Side-chain substitutions in a minibinder against a bacterial AMMECR1 domain-containing protein

Target sequence: MKPAELARLTVEKYIKERQAPLAPSALIGIDVEKAGTFVSIKTNDGDLRGCIGTIFPTKSTVIEEIIHNAITAATEDPRFEEIQRQELNSLIYSVDILYPPEPVRSFDELDPKIYGIIVAAKSGRQALLLPDLEGIDTVEDQVGICKNKAGIPLNESIAIQRFKVERHPE

Starting binder sequence: DEEEERRRRMRERQRRFLRKAMEGIAEDPEQFTDDFLAQVIMFEQMLANPGTDDEALQRAYVQLHFQFNNFVGAGYQFGQ

Predicted starting complex, target first:
Amino acid sequence: MKPAELARLTVEKYIKERQAPLAPSALIGIDVEKAGTFVSIKTNDGDLRGCIGTIFPTKSTVIEEIIHNAITAATEDPRFEEIQRQELNSLIYSVDILYPPEPVRSFDELDPKIYGIIVAAKSGRQALLLPDLEGIDTVEDQVGICKNKAGIPLNESIAIQRFKVERHPE
Amino acid sequence: DEEEERRRRMRERQRRFLRKAMEGIAEDPEQFTDDFLAQVIMFEQMLANPGTDDEALQRAYVQLHFQFNNFVGAGYQFGQ
Repeated sequence: MKPAELARLTVEKYIKERQAPLAPSALIGIDVEKAGTFVSIKTNDGDLRGCIGTIFPTKSTVIEEIIHNAITAATEDPRFEEIQRQELNSLIYSVDILYPPEPVRSFDELDPKIYGIIVAAKSGRQALLLPDLEGIDTVEDQVGICKNKAGIPLNESIAIQRFKVERHPE
Repeated sequence: DEEEERRRRMRERQRRFLRKAMEGIAEDPEQFTDDFLAQVIMFEQMLANPGTDDEALQRAYVQLHFQFNNFVGAGYQFGQ
């Protein structure tokens, strides 16, 4: 099965039965044992419905990582209520497999279509944006939106990391 | 009506988070920064004030929830 199909199976089973599915033995297009992953859930209209993940692996396998992040994206994203049974047929899933982040020294090393970012301020405020998001077309937009997400003033200095993903849409 | 019911559910989630954050701070206050503690106090005041803008309250809630998870090592992030 494909990674996004696992995410869908996981959310549907969990919302209906409050049980995770049995982990399949392998996923199509995935050849790493462990990775950080993000599960993105959108409505049919393209509106965000949930997006939760891990930067580094927290589970023994990438399959278990996806299962855990799918449940969290469906039930614990603070921006949204838990996904309800009646909306399950109206959802679209995507899974990102993350490469490890690396620090950057200048905005010249950023590209919102290729790299996601993690911004951090000395206050401990921090946020992440995945790469290649609709409506985020410039480095200035990506950094500004990410700082705003973290509650970091635009003129406050930050540390930035960049990372790539392998995106597996449904 | 539906908008009022949705607002009530949002407030319940926000209050539940506040309790969780306060319990976490009480258990291990040195795990958090002074900036985070100040934000939690401000959020408590915003929740208690019926005049607080719903959008401002929800933005504060999401930002604090994200920061709380980072401090307690929950391991997960918000991708968008």

The site on the AMMECR1 domain-containing protein centred on a strand carrying Cys51, Ile52 and Gly53 and a loop running from Asp77 to Glu81. The 80-residue binder set its first and third helices against that loop, while its tail, residues 76 to 80, formed backbone hydrogen bonds with the strand. Nothing was assayed; all structures and effects on binding were computational predictions. Substitutions always refer to the binder, and each mutant was compared with the baseline, the best design up to that point.

1. Predicted binding after Tyr61Ile+Phe78Leu+Gln80Thr remained comparable. Ile61, in the third helix, still lay against target Pro78, and Leu78 retained contact with target Ile52. The shorter Thr80 lost target Leu48 and the hydrogen bonds from its backbone to target Arg79 and Lys149. New contacts between binder Met10 and the target loop may have compensated.

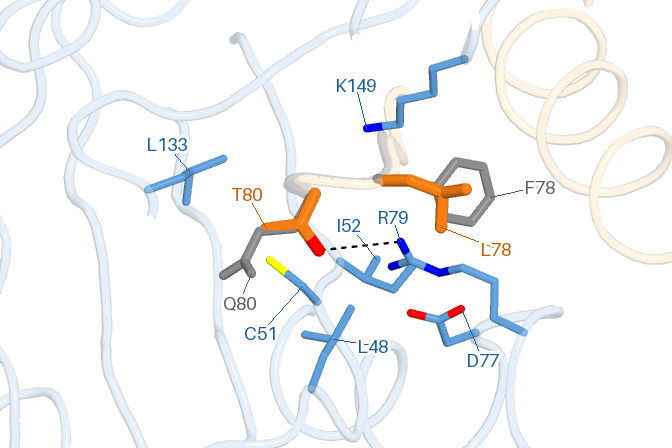
Phe78Leu and Gln80Thr near target Leu48, Ile52 and Lys149, with old side chains in gray, new ones in orange and target residues in blue. Only one of the repeated predictions is pictured each time, with dashes for its possible hydrogen bonds; the discussion ignores those that don't recur across predictions.

2. Checked in silico, Asp35Glu appeared neutral. This second-helix position kept its salt bridge to target Arg125, as the conserved charge allowed, but stopped touching target Ser123. The starting design remained the baseline.

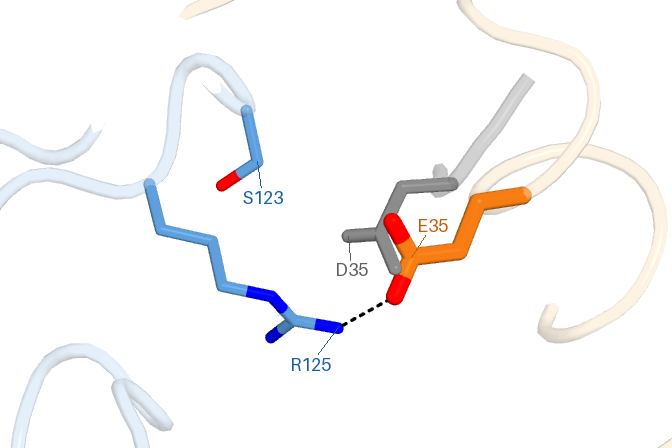
Asp35Glu with target Ser123 and Arg125.

3. If tested, Gln39Glu was expected to come out level with the baseline. The second-helix glutamine had only grazed target Arg125, whereas glutamate formed a salt bridge with it. Binder Asp35 lost its own bridge to that arginine, suggesting that one charge pair had simply replaced another.

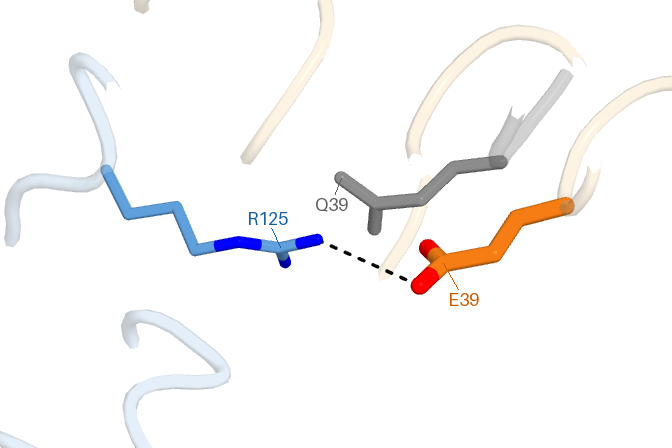
Gln39Glu beside target Arg125.

4. The Arg59Glu mutant was predicted to bind no differently. Neither side chain at this third-helix position made a lasting contact with the target, which probably explained why reversing the charge was tolerated.

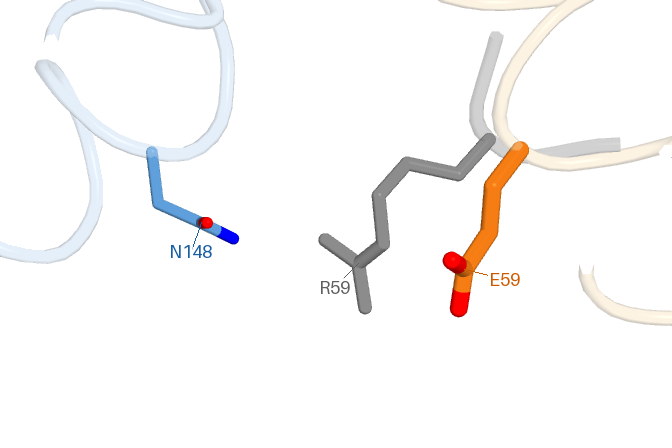
Arg59Glu with target Asn148.

5. Modelled binding after Arg9Leu+Tyr61Lys+Gln63Asn deteriorated sharply. In the baseline, binder Arg9 had formed a salt bridge with target Glu81, Tyr61 had rested on target Pro78, and Gln63 had hydrogen-bonded to the backbone of target Asn148. The mutant could not be placed reliably on the target. Removing a charge pair and putting lysine beside a nonpolar ring were plausible costs, but no substitution could be blamed individually.

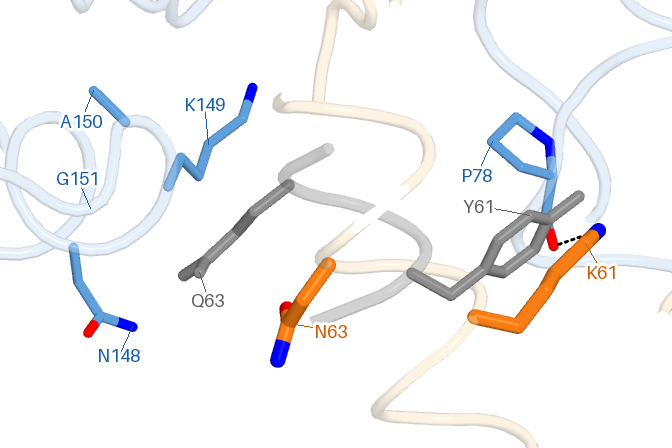
Gln63Asn and Tyr61Lys with target Pro78 and Asn148 to Gly151.

6. In silico, Gly51Asn made little difference. The position lay in a binder loop and had no persistent target contact as either glycine or asparagine.

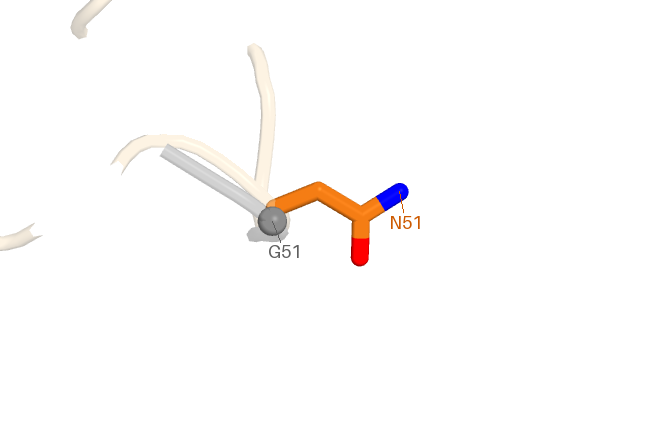
Gly51Asn, with no target residue near enough to draw.

7. Phe66Asn was expected to match the baseline in a test. The third-helix phenylalanine had leaned on target Gln126 and Ala127, whereas asparagine hydrogen-bonded to the backbone of Gln126. A polar bond apparently could stand in for aromatic packing here.

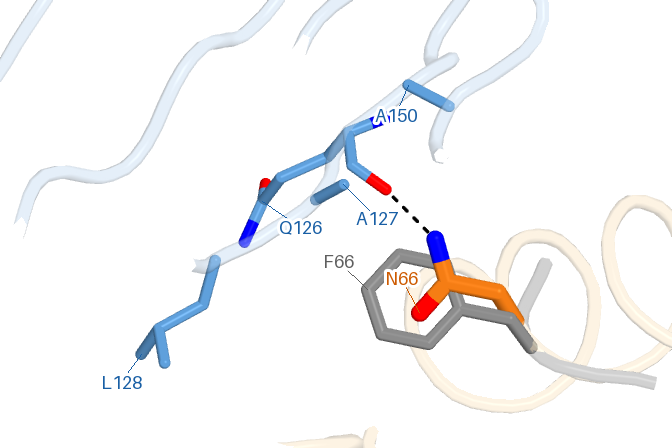
Phe66Asn near target Gln126, Ala127 and Leu128.

8. For the Arg13Tyr mutant, computed binding was essentially unchanged. Arginine had reached from the first helix to hydrogen-bond with the backbone of target Asp77, Pro78 and Phe80, while tyrosine found no stable partner. Binder Val62 gained contact with target Pro78, but the contacts did not clearly explain why the loss cost so little.

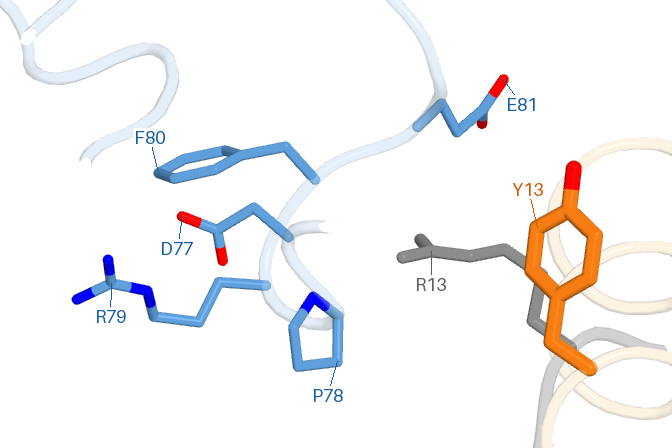
Arg13Tyr beside target Asp77 to Glu81.

9. Predicted binding after His65Trp improved. The third-helix histidine had touched only target Pro78; tryptophan also reached target Ile52 and Glu76. Its larger ring system probably filled the space between the target's strand and loop more completely. Binder Tyr76 also gained packing and a hydrogen bond with target His68, although binder Gln63 lost its bond to target Asn148. This mutant became the baseline.

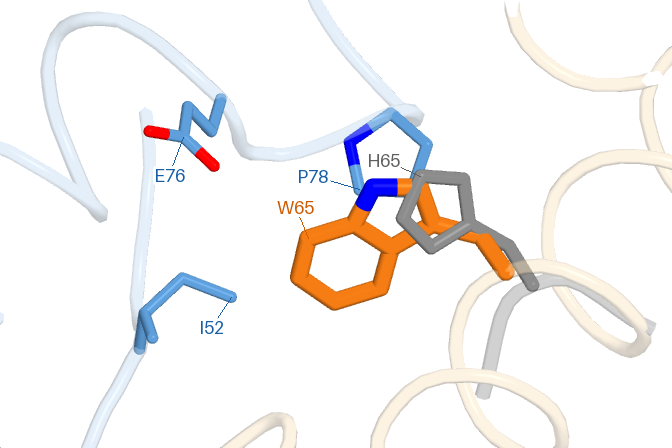
His65Trp with target Ile52, Glu76 and Pro78.

10. Examined computationally, Phe78Ile looked neither better nor worse. In the tail, isoleucine kept the contacts with target Pro78 and Arg79 and the hydrogen bond from its backbone to target Lys149, but no longer reached target Ile52. Binder Tyr76 also parted from target His68. These losses carried no evident penalty, and the baseline stood.

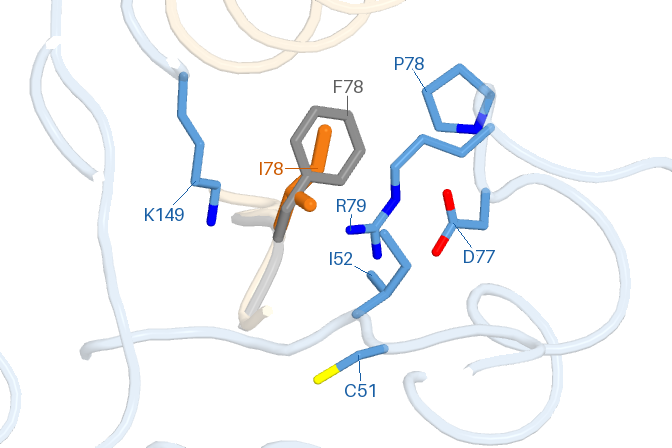
Phe78Ile near target Ile52, Pro78, Arg79 and Lys149.

11. If tested, Tyr61Phe+Trp65Ile+Phe66Tyr was expected to fall far behind the baseline. Phe61 still met target Pro78, and Tyr66 gained packing on target Gln126 and Ala127 and a hydrogen bond to the backbone of target Leu128. Ile65, however, retained only target Pro78, and binder Tyr76 lost target His68. Loss of the tryptophan's reach was a likely cause, consistent with mutant 9, though it was not isolated here.

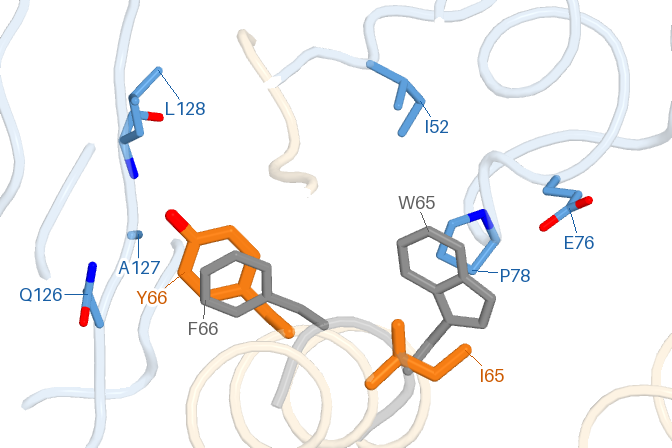
Trp65Ile and Phe66Tyr with target Ile52, Glu76, Pro78 and Gln126 to Leu128.

12. The Arg6Lys mutant bound no differently in the model. Both first-helix side chains merely brushed target Glu81, so the exchange preserved a positive charge at a marginal contact.

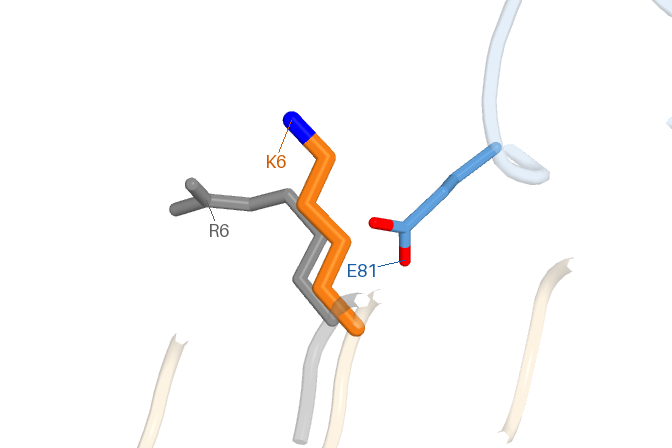
Arg6Lys beside target Glu81.

13. Computed binding after Tyr76Glu remained comparable. Glutamate preserved this tail position's contact with target Ile52 and its hydrogen bond to target His68, which may have sufficed. The ring's packing against target His68 and Thr72 disappeared, as did the bond from the backbone of binder Phe78 to target Lys149.

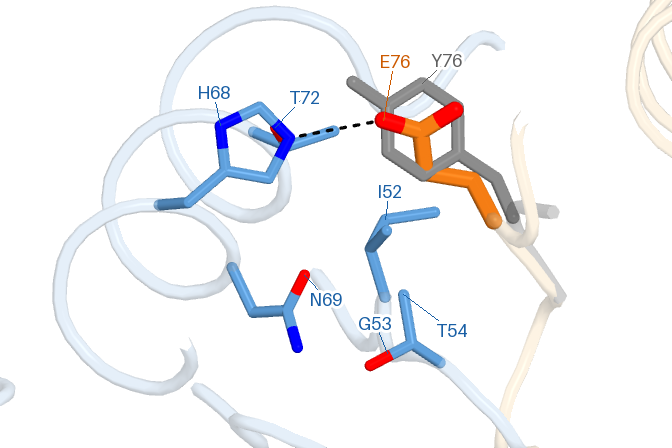
Tyr76Glu with target Ile52, His68 and Thr72.

14. Checked in silico, Gln80Phe appeared to be an even exchange. Both terminal residues lay against target Leu48 and Leu133 and bonded through their backbone to target Arg79 and Lys149. Such bonds need no particular side chain, and the added hydrophobicity brought no apparent benefit.

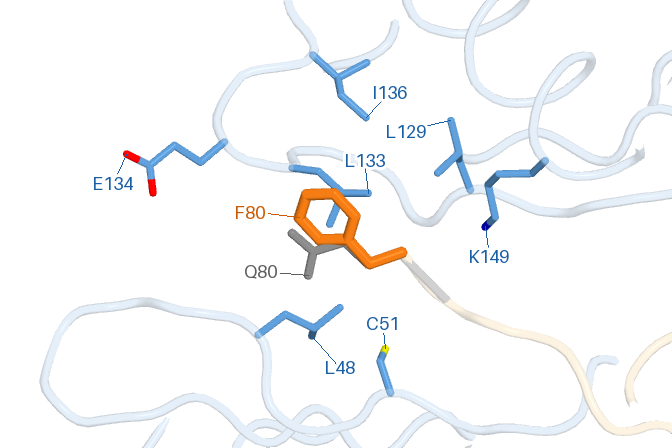
Gln80Phe near target Leu48, Leu133 and Lys149.

15. Asp35Glu, now made alongside Trp65, was expected to come out ahead of the baseline. Aspartate had only skimmed target Arg125, and glutamate made no consistent target contact, so the contacts did not explain the gain. Given its neutrality in mutant 2, the effect seemed to depend on the surrounding design. Glu35 was carried forward with Trp65.

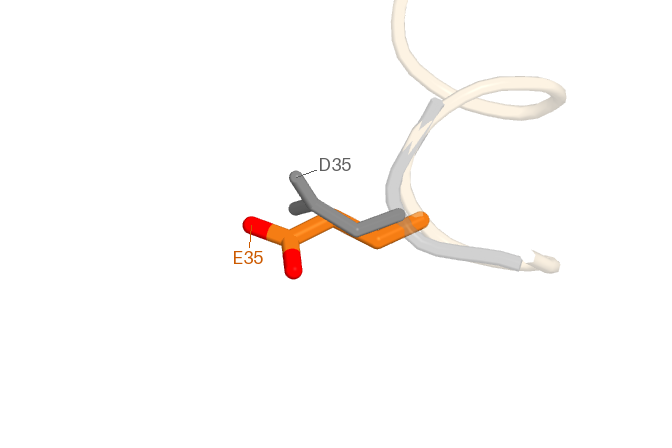
Asp35Glu, with the old binder laid onto the new pose and no target residue near enough to draw.

16. On this baseline, the Phe78Ile mutant was predicted to bind worse. Isoleucine again lost target Ile52, and binder Tyr76 again lost target His68, while new contacts included a salt bridge from binder Glu35 to target Arg125. The smaller, branched side chain may have fitted less well, but similar losses had been tolerated in mutant 10, so they could not fully explain the decline.

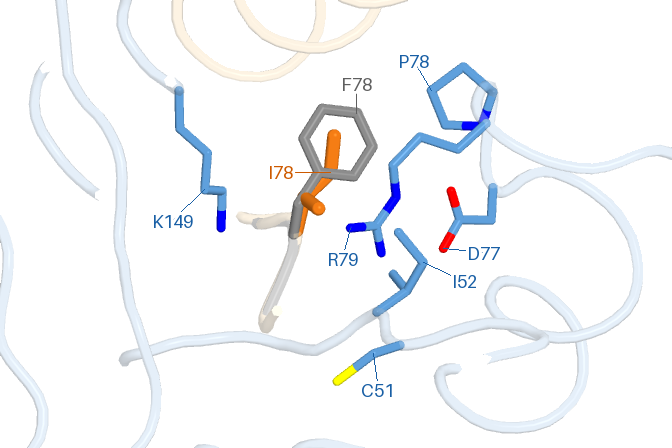
Phe78Ile with target Ile52, Pro78, Arg79 and Lys149.

17. Predicted binding after Lys20His+Val62Tyr+Gln77Ser deteriorated greatly. His20, in the first helix, lost a faint contact with target Glu76. Valine at position 62 had sat against target Pro78 and Arg79, whereas tyrosine met target Arg79 and Lys149. Ser77 preserved the tail's contacts with target Phe38, Ile55 and Gly53. Excess bulk at position 62 was a possible cause, though it was never tested alone.

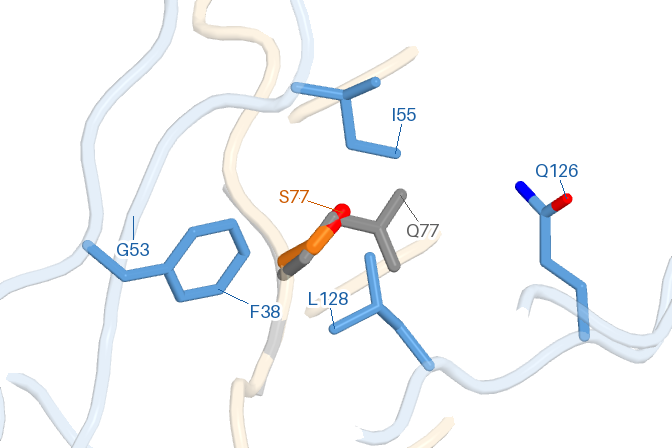
Gln77Ser near target Phe38, Gly53 and Ile55.

18. Evaluated in silico, Arg13Lys+Gln58Leu+Gln77Ser looked like an improvement. Lys13 kept arginine's hydrogen bonds to the backbone of target Thr75, Asp77 and Phe80 and added packing against target Glu76. Leu58, in the third helix, gave up a bond to the backbone of target Pro78. Ser77 lost target Ile55 but retained target Phe38 and the backbone pairing with target Gly53. Binder Arg9 and Met10 gained contacts with target Gln84 and Phe80, respectively, suggesting a better-seated first helix. No single substitution could be credited, and all three were kept.

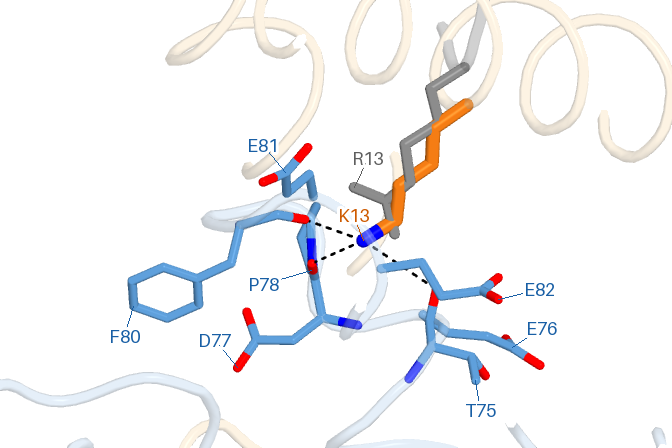
Arg13Lys with target Thr75, Glu76, Asp77 and Phe80.

The best design overall was mutant 18, carrying Arg13Lys+Asp35Glu+Gln58Leu+His65Trp+Gln77Ser. It was predicted to bind far better than the starting design, and its interface was modelled with confidence.

Final binder sequence: DEEEERRRRMREKQRRFLRKAMEGIAEDPEQFTDEFLAQVIMFEQMLANPGTDDEALLRAYVQLWFQFNNFVGAGYSFGQ

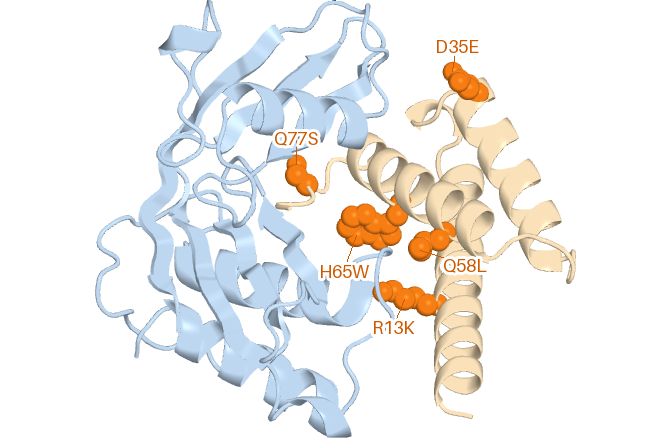
The final complex, with the target in pale blue, the binder in pale orange and side chains that differ from the start as orange spheres.

The predictions favored a binder that engaged the target's strand and loop together. The clearest preference was for a large aromatic side chain at position 65, where tryptophan spanned target Ile52, Thr72, Glu76 and Pro78. Beside it, binder Tyr61 and the compact Val62 covered target Pro78 with nonpolar surface. In the first helix, the favored design paired Arg9 with target Glu81, laid Met10 on target Phe80 and offered Lys13 as a hydrogen-bond donor to the loop backbone, although position 13 had tolerated tyrosine. Glutamate at binder position 35 helped only in the Trp65 background, for reasons that remained unclear.

The tail held on largely through its backbone, with residues 77 to 80 bonding to target Gly53, Cys51, Leu130, Arg79 and Lys149. Positions 76 and 80 accepted both aromatic and polar side chains, while phenylalanine was the safer choice at 78. Extra negative charge at binder positions 39 and 59 offered no predicted gain. The models argued most strongly against combinations that removed Trp65, enlarged Val62, or placed a charge at position 61 while removing Arg9, although each of these warnings rested on a mutant with several substitutions.